# Mutating a minibinder against cytokinin riboside 5'-monophosphate phosphoribohydrolase

The target is cytokinin riboside 5'-monophosphate phosphoribohydrolase from Pseudomonadota.

Target sequence: MSAYKISHVAVYCSSSNNIDDHYFTAADELGTQMATKQWTLVYGGGGTGLMGQVATSLQKHGGRTLGITPELLKIDALINTRDDEQIITHDMATRKNKMVEVADAFVALPGGFGTLEELFEVMTLKQLGFHNKPIVIANFHGYYDKLLGFFEELYAQKFSKQTYRQLYNIASNTDSIIDYLVHYVPPDLDKHWFV

Starting binder sequence: GFDEVQVDPRVRVRRDRDPRTGRPIIVLLADLDDPGDPRIFDIRFPAEPGITRRFRLRSKETILIVIIRVSRDGRRVDVEVHEFDARDH

The two are predicted to dock like this:
């Protein structure tokens, strides 16, 4: 059985500049390590927050970026962005679909409701069998502890099957993210639809 | 049939079909004509109605920004090319 190969990694994360510096340190480490793996960053194309930090750190180390943005930006914005490639879509729904399509893996860094929306969408698509790609929840500094605690309530009360823990991996640092993605073995989802 | 667009002598854009799947694709061929960096770019991607792709092609001396727009009905491909000195970046 061939190893699962990754060349494009989607990162969902905060665009806020007002968050703690330690999250920016973690984003910098991720961008740096993705460059050493020669992985292309797939992201929303923004230059702010953790999103901008991952892109900047990756580019600083010679890595490639693919921005996927809705609506055609003004020509000056298209010319001045440093992304190696951009895909511009006519609406937000198409943008989200394109990100899932081109990515080989998904990483959710700390973020707000937009990050959570994207994370839950990609998890639901995997649960329903539309893809079997790796998904990582980056629980840097315990940011997602309460969310993950609520996931345990979902399992305990049988709103979700215990086997759905296989849909994602929880990582507390960048090394764990990289290690999980490099060694990813797609689970057999057909056996997990019963119970 | 094939349609080809060449708005810059260094850049050719044509329609084709993926030989494995038969799906419509676009082929971007570029030679930045940089004697210090003789790379040829050969980029192939799906011809998706209403999708714009923008590529940053870099040599030692030159950056070309190539913008390729597929119309909403899928019948037209518009190409723009913008040039910059790579040493200014």
């Amino acid at each position: 059985m061939s190893a699962y190969k990754i060349s494009h990694v989607a990162v969902y994360c905060s665009s806020s500049n007002n968050i703690d510096d330690h999250y920016f340190t973690a984003a910098d480490e991720l961008g740096t390590q993705m460059a050493t793996k020669q992985w292309t960053l797939v992201y929303g194309g923004g230059g702010t927050g953790l999103m901008g930090q991952v892109a900047t750190s990756l580019q600083k180390h010679g890595g490639r970026t693919l921005g996927i943005t809705p609506e055609l930006l003004k020509i000056d914005a298209l010319i001045n962005t440093r992304d190696d490639e951009q895909i511009i879509t006519h609406d937000m729904a198409t943008r989200k679909n394109k990100m899932v399509e081109v990515a080989d893996a998904f990483v959710a860094l700390p973020g707000g409701f937009g990050t959570l929306e994207e994370l839950f969408e990609v998890m639901t698509l995997k649960q329903l069998g539309f893809h079997n790609k790796p998904i990582v929840i980056a629980n840097f500094h315990g940011y997602y502890d309460k969310l993950l605690g609520f996931f345990e309530e979902l399992y305990a009360q049988k709103f979700s099957k215990q086997t759905y823990r296989q849909l994602y991996n929880i990582a507390s640092n960048t090394d764990s993210i990289i290690d999980y993605l490099v060694h990813y073995v797609p689970p057999d989802l057909d056996k997990h639809w019963f119970v | 049939g094939f349609d080809e667009v060449q708005v810059d002598p260094r850049v050719r854009v044509r329609r084709d079909r993926d030989p494995r799947t038969g799906r419509p694709i676009i082929v971007l061929l570029a030679d930045l004509d940089d004697p210090g960096d003789p790379r040829i770019f050969d980029i192939r991607f799906p011809a998706e109605p209403g999708i714009t792709r923008r590529f940053r092609l870099r040599s030692k001396e030159t950056i070309l920004i190539v913008i390729i727009r597929v119309s909403r009905d899928g019948r037209r491909v518009d190409v723009e090319v913008h040039e910059f000195d790579a040493r200014d970046h």

All structures and binding effects described here come from a computer model's assessment of the interface, not from measurement.

1. The first design carries F55L. The binder's Phe55, in strand 4, packs against the target's Glu85. The mutant comes out behind in the prediction, so the starting sequence remains the parent. Leu55 still touches Glu85, but the binder's neighboring Arg54 loses a hydrogen bond to the target's Gln86. The flat ring may support this stretch of strand better than leucine does.

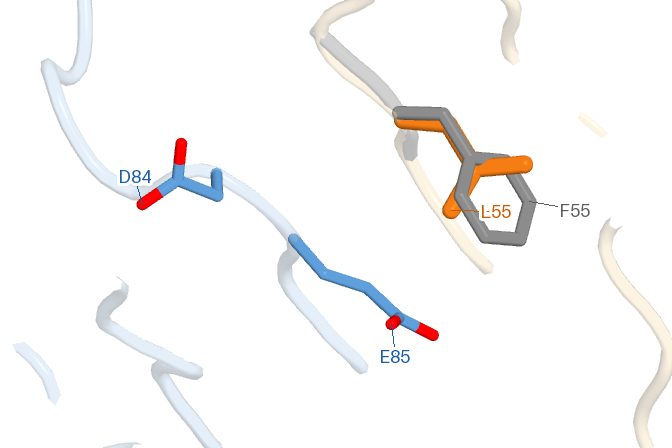
F55L beside the target's Asp84 and Glu85, with the old side chain in gray, the new one in orange and target residues in blue. These views use one predicted model apiece and draw its polar contacts as dashes; only those that persist from model to model count as bonds in the text.

2. This design combines Q6R, V7E, R54L and I65L. The binder's loop residues Gln6 and Val7 make no lasting target contact. Arg54 hydrogen-bonds to the target's Gln86 and to the backbone of Leu78, Thr81 and Asp83, while Ile65, in strand 5, only grazes Leu78 and Ile79. The design is superior by the score and becomes the parent. Leu54 keeps the backbone pairing with Gln86 and packs on Leu78, Leu65 covers both Leu78 and Ile79, and the binder's His89 now reaches Ile79. Burying these nonpolar helix residues plausibly outweighs the lost hydrogen bonds, although no single mutation can be credited.

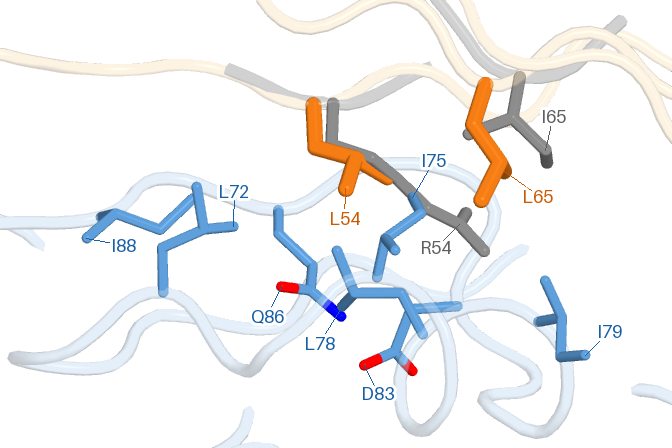
R54L and I65L with the target's Leu78, Ile79, Gln86 and surrounding residues.

3. Next come F55V, R56V, R69L and H89N. The binder's Phe55 rests on the target's Glu85, and Arg56 lies against Asp83 and Asp84, pairing with the latter's backbone. Arg69 brushes Leu72, and His89 touches Ile79. The variant falls far behind in the prediction and is discarded. The model cannot place it reliably, so new contacts are unknown. Shortening adjacent side chains on the pairing strand may contribute.

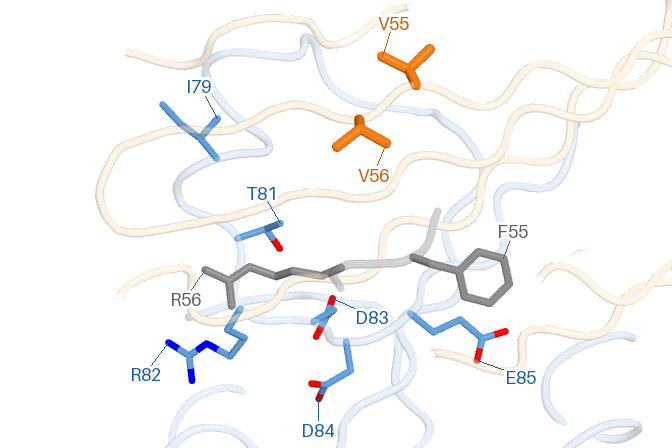
R56V and F55V, laid onto the parent's pose, near the target's Asp83, Asp84 and Glu85.

4. The mutations are G50E, L54P, F55L and F84Q. The binder's Gly50 skims the target's Ile88 and His90, Leu54 contacts Leu78 and Gln86, Phe55 meets Glu85, and Phe84, in strand 6, covers Ile75 and Ile79. By the score the design is far inferior to the parent, and no dependable binding mode emerges. Proline is a natural suspect because it lacks the backbone NH used in strand pairing, but the other changes may also matter.

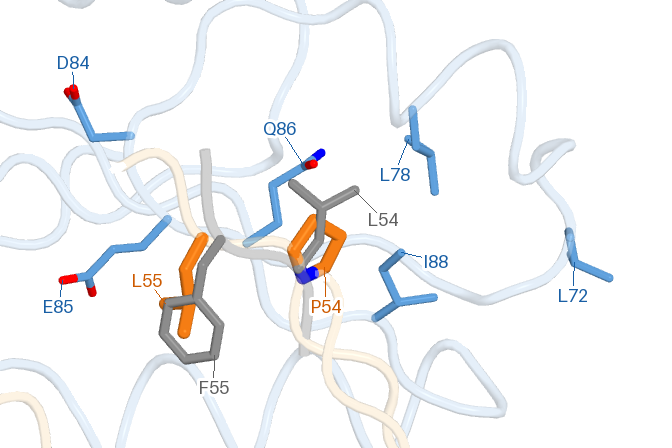
L54P and F55L with the target's Leu78, Glu85, Gln86 and nearby residues.

5. This design introduces I51Y, T52Y, R53F and F84S. The binder's Ile51 packs on the target's Thr89, and Thr52 pairs with the backbone of Ile88. Arg53 forms a salt bridge with Glu85 and leans on Ile87, while Phe84 covers Ile75 and Ile79. The set is predicted to destabilize the complex severely and is dropped. The binder's position becomes uncertain. Consecutive aromatic residues could crowd the strand, and the salt bridge and the ring at position 84 are removed at the same time.

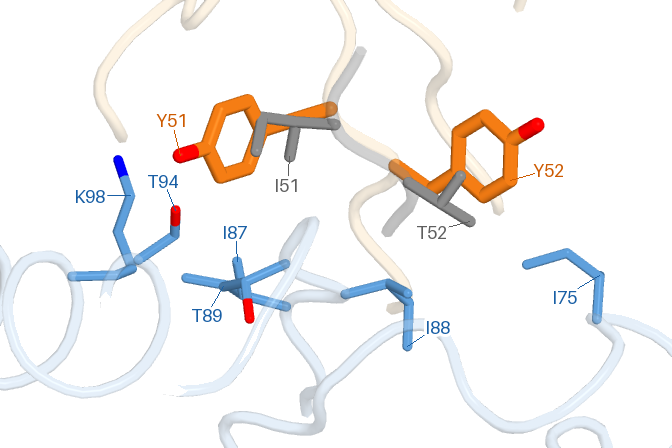
I51Y and T52Y near the target's Ile87, Ile88 and Thr89.

6. Here P19R, L65I, R69K and F84L are combined. The binder's Pro19 has no steady target contact, and Arg69 scarcely meets the target's Leu72. Leu65 packs on Leu78 and Ile79, and Phe84 on Ile75 and Ile79. The design comes out about level in the prediction, and the parent is retained. Ile65 and Leu84 each keep only Ile79, which the binder's His82 now also touches, while Arg19 and Lys69 make no lasting contact. The contacts do not explain why the thinner packing costs so little.

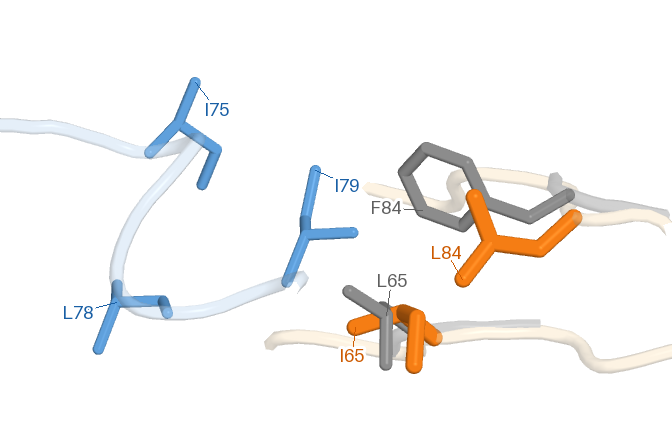
L65I and F84L against the target's Ile75, Leu78 and Ile79.

7. The single mutation E48Y alters a binder loop, where Glu48 forms a salt bridge with the target's Lys98 and lies near the like-charged Glu101. The mutant is far inferior by the score, so the parent stands. No trustworthy docked structure results. Tyrosine relieves the possible repulsion but cannot make the salt bridge, which suggests that the charge pair matters more, or that a ring is too bulky here.

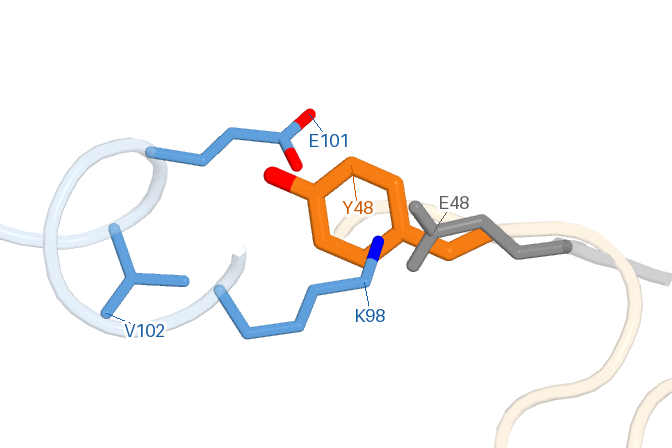
E48Y beside the target's Lys98, Glu101 and Val102.

8. F84Y adds a hydroxyl to the binder's Phe84, which packs on the target's Ile75 and Ile79. The mutation is predicted to stabilize the complex, and this design becomes the parent. Tyr84 stays against Ile79 and hydrogen-bonds to the backbone of Ile75. The binder's Ile63 also gains contact with Ile79, and Arg56 bonds to that residue's backbone, though it now sits near the target's like-charged Arg82. Tyrosine probably suits this site because it adds a polar anchor while keeping the ring.

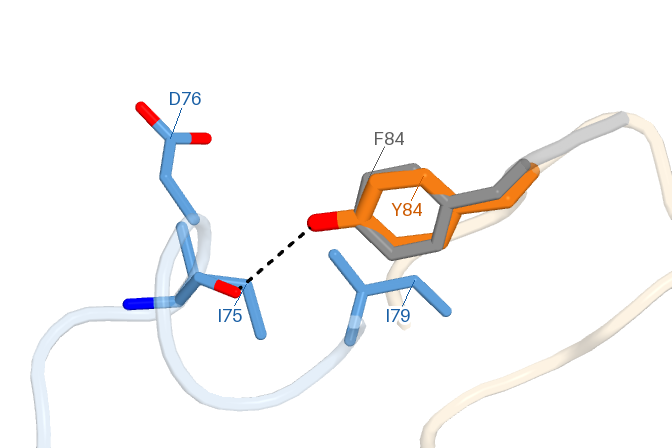
F84Y with the target's Ile75, Asp76 and Ile79.

9. L65I is now made alone, at the binder leucine that spans the target's Leu78 and Ile79. It comes out behind in the prediction and is not kept. Ile65 reaches only Ile79, and the binder's Ile63 and His89 lose their contacts with that residue. Isoleucine branches closer to the backbone and seems to fill the space less well. The level result in design 6 involved a different parent and accompanying mutations.

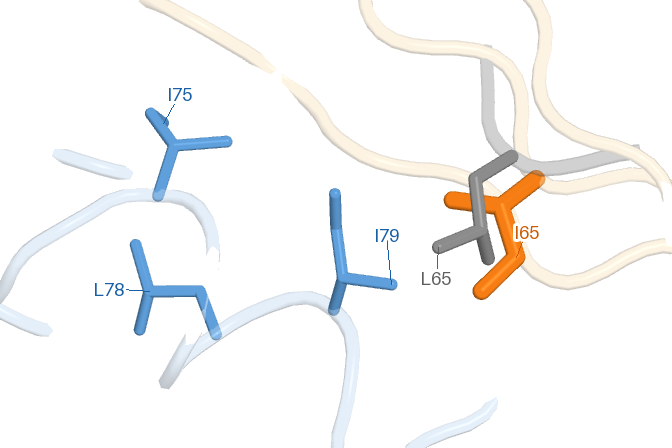
L65I facing the target's Ile75, Leu78 and Ile79.

10. This design joins E48D, L54Y, L65I and Y84W. The binder's Glu48 pairs with the target's Lys98, Leu54 packs on Leu78 and Gln86, Leu65 spans Leu78 and Ile79, and Tyr84 bonds to Ile75 while touching Ile79. The combination is predicted to destabilize the complex greatly and is set aside. Asp48 preserves the salt bridge, and Tyr54 adds hydrogen bonds to Thr81 and the Leu78 backbone. However, Ile65 holds only Leu78, and Trp84 lacks the bond to Ile75. The added hydrogen bonds apparently fail to offset a poorer fit, whose cause is not isolated.

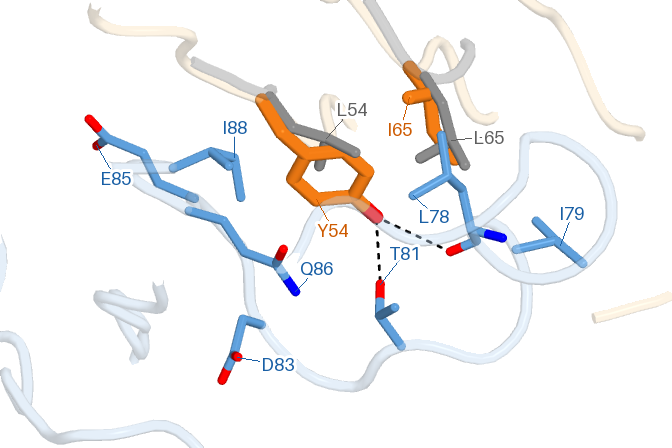
L54Y and L65I with the target's Leu78, Ile79, Thr81, Gln86 and their neighbors.

11. L65V shortens the binder side chain lying across the target's Leu78 and Ile79. The design is inferior by the score, leaving the parent unchanged. Val65 touches only Ile79, and the binder's Ile63 and His89 again let go of that residue, although Ile67 picks up Ile75. The resemblance to design 9 suggests that leucine's reach helps seat the surrounding side chains.

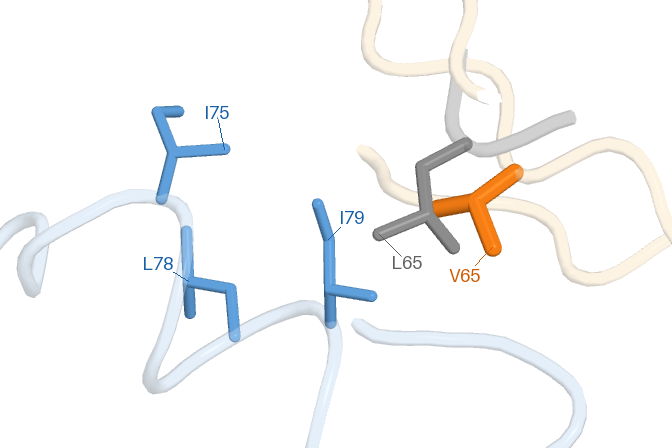
L65V near the target's Ile75, Leu78 and Ile79.

12. Y84L replaces the binder tyrosine that bonds to the target's Ile75 backbone and packs on Ile79. The mutant trails the parent in the prediction and is dropped. Leu84 retains Ile79 but cannot form the hydrogen bond. Elsewhere in the binder, Ile63 loses Ile79 and Leu65 loses Leu78. Since leucine was tolerated in place of phenylalanine in design 6, the missing hydroxyl is a likely part of the cost.

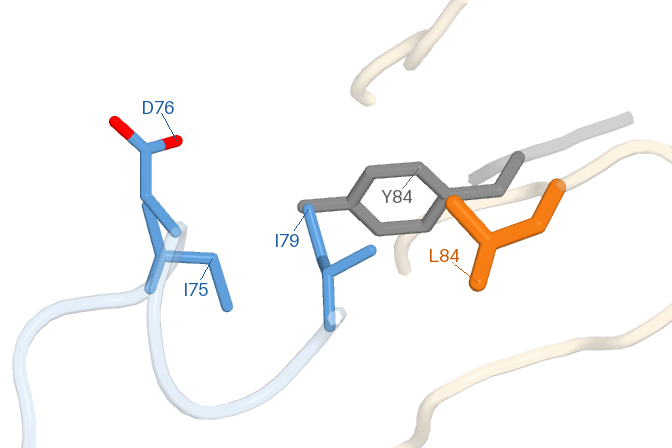
Y84L beside the target's Ile75, Asp76 and Ile79.

13. The next set is R53N, F55I, Y84V and H89Q. The binder's Arg53 and Phe55 both engage the target's Glu85, Tyr84 holds Ile75 and Ile79, and His89 touches Ile79 while bonding to Arg82 through its own backbone. The design comes out far behind in the prediction, and the parent stays. The model settles on no convincing arrangement. Weakening the strand and helix contacts together may be responsible.

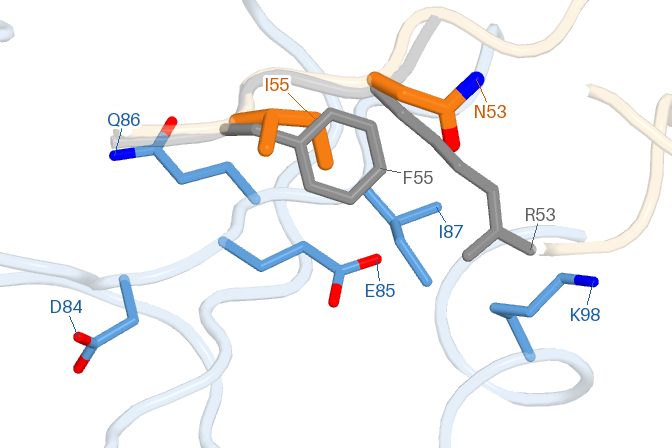
R53N and F55I, laid onto the parent's pose, near the target's Glu85, Ile87 and Lys98.

14. This design carries D8W, S59G, L65I and Y84L. The binder's loop residues Asp8 and Ser59 lack steady target contacts, whereas Leu65 and Tyr84 together engage the target's Ile75, Leu78 and Ile79. It is far inferior by the score and is discarded. Trp8 and Gly59 likewise make no lasting contact, Ile65 and Leu84 keep only Ile79, and the binder's His82 loses Ile75. The separate penalties of designs 9 and 12 may be adding up, though the loop mutations could contribute.

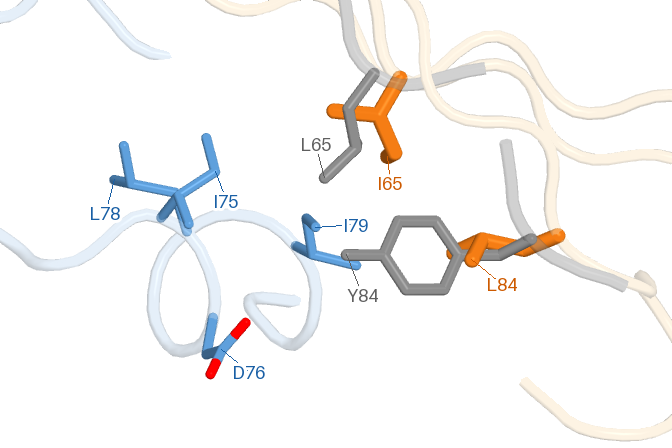
L65I and Y84L with the target's Ile75, Asp76, Leu78 and Ile79.

15. H89G removes the side chain of the binder's C-terminal histidine, which packs on the target's Ile79 and bonds through its backbone to Arg82. The mutation is predicted to destabilize the complex and is not adopted. Gly89 only grazes Arg82, while the binder's Ile63 loses Ile79 and Leu65 loses Leu78. Arg56 gains hydrogen bonds to the target's backbone, but these apparently do not replace the lost packing.

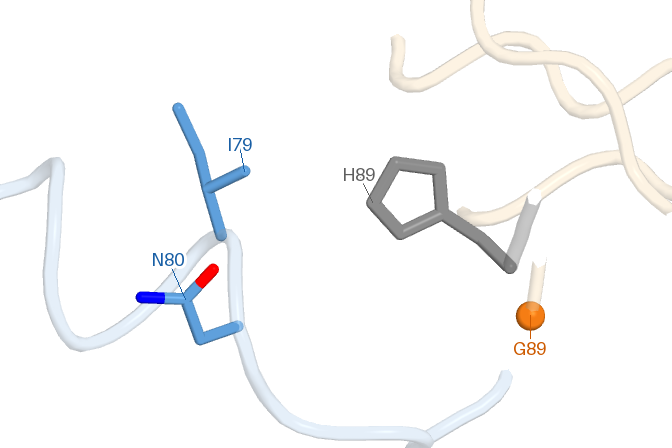
H89G near the target's Ile79 and Asn80.

Design 8 is the best overall. It carries Q6R, V7E, R54L, I65L and F84Y, has a confidently modelled interface, and comes out far ahead of the starting binder in the prediction.

Final binder sequence: GFDEVREDPRVRVRRDRDPRTGRPIIVLLADLDDPGDPRIFDIRFPAEPGITRLFRLRSKETILLVIIRVSRDGRRVDVEVHEYDARDH

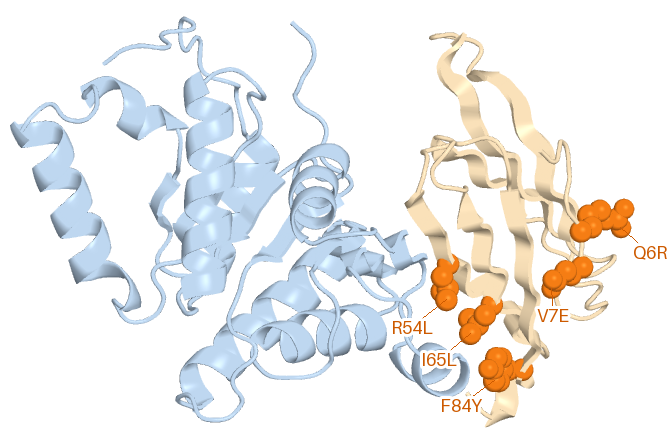
The final complex, with the target in pale blue, the binder in pale orange and side chains that differ from the start as orange spheres.

The predictions favor a binder that pairs a strand with the target's Asp84, Gln86 and Ile88, using the backbone of binder residues 56, 54 and 52. Along that strand, the preferred design keeps Phe55 and Arg53 against the target's Glu85, although only the phenylalanine was tested alone. An acidic residue at binder position 48 is favored opposite the target's Lys98.

The predictions also favor close nonpolar packing over the target's Ile75, Leu78 and Ile79. Leucine at binder position 65 spans the latter two, assisted by Leu54, Ile63 and His89, and tyrosine at position 84 adds a hydrogen bond to the Ile75 backbone. Changes to avoid are leucine at 55 or 84, isoleucine or valine at 65, tyrosine at 48 and glycine at 89. Proline or added aromatic bulk in the pairing strand also looks unfavorable, though that evidence comes only from combined mutations.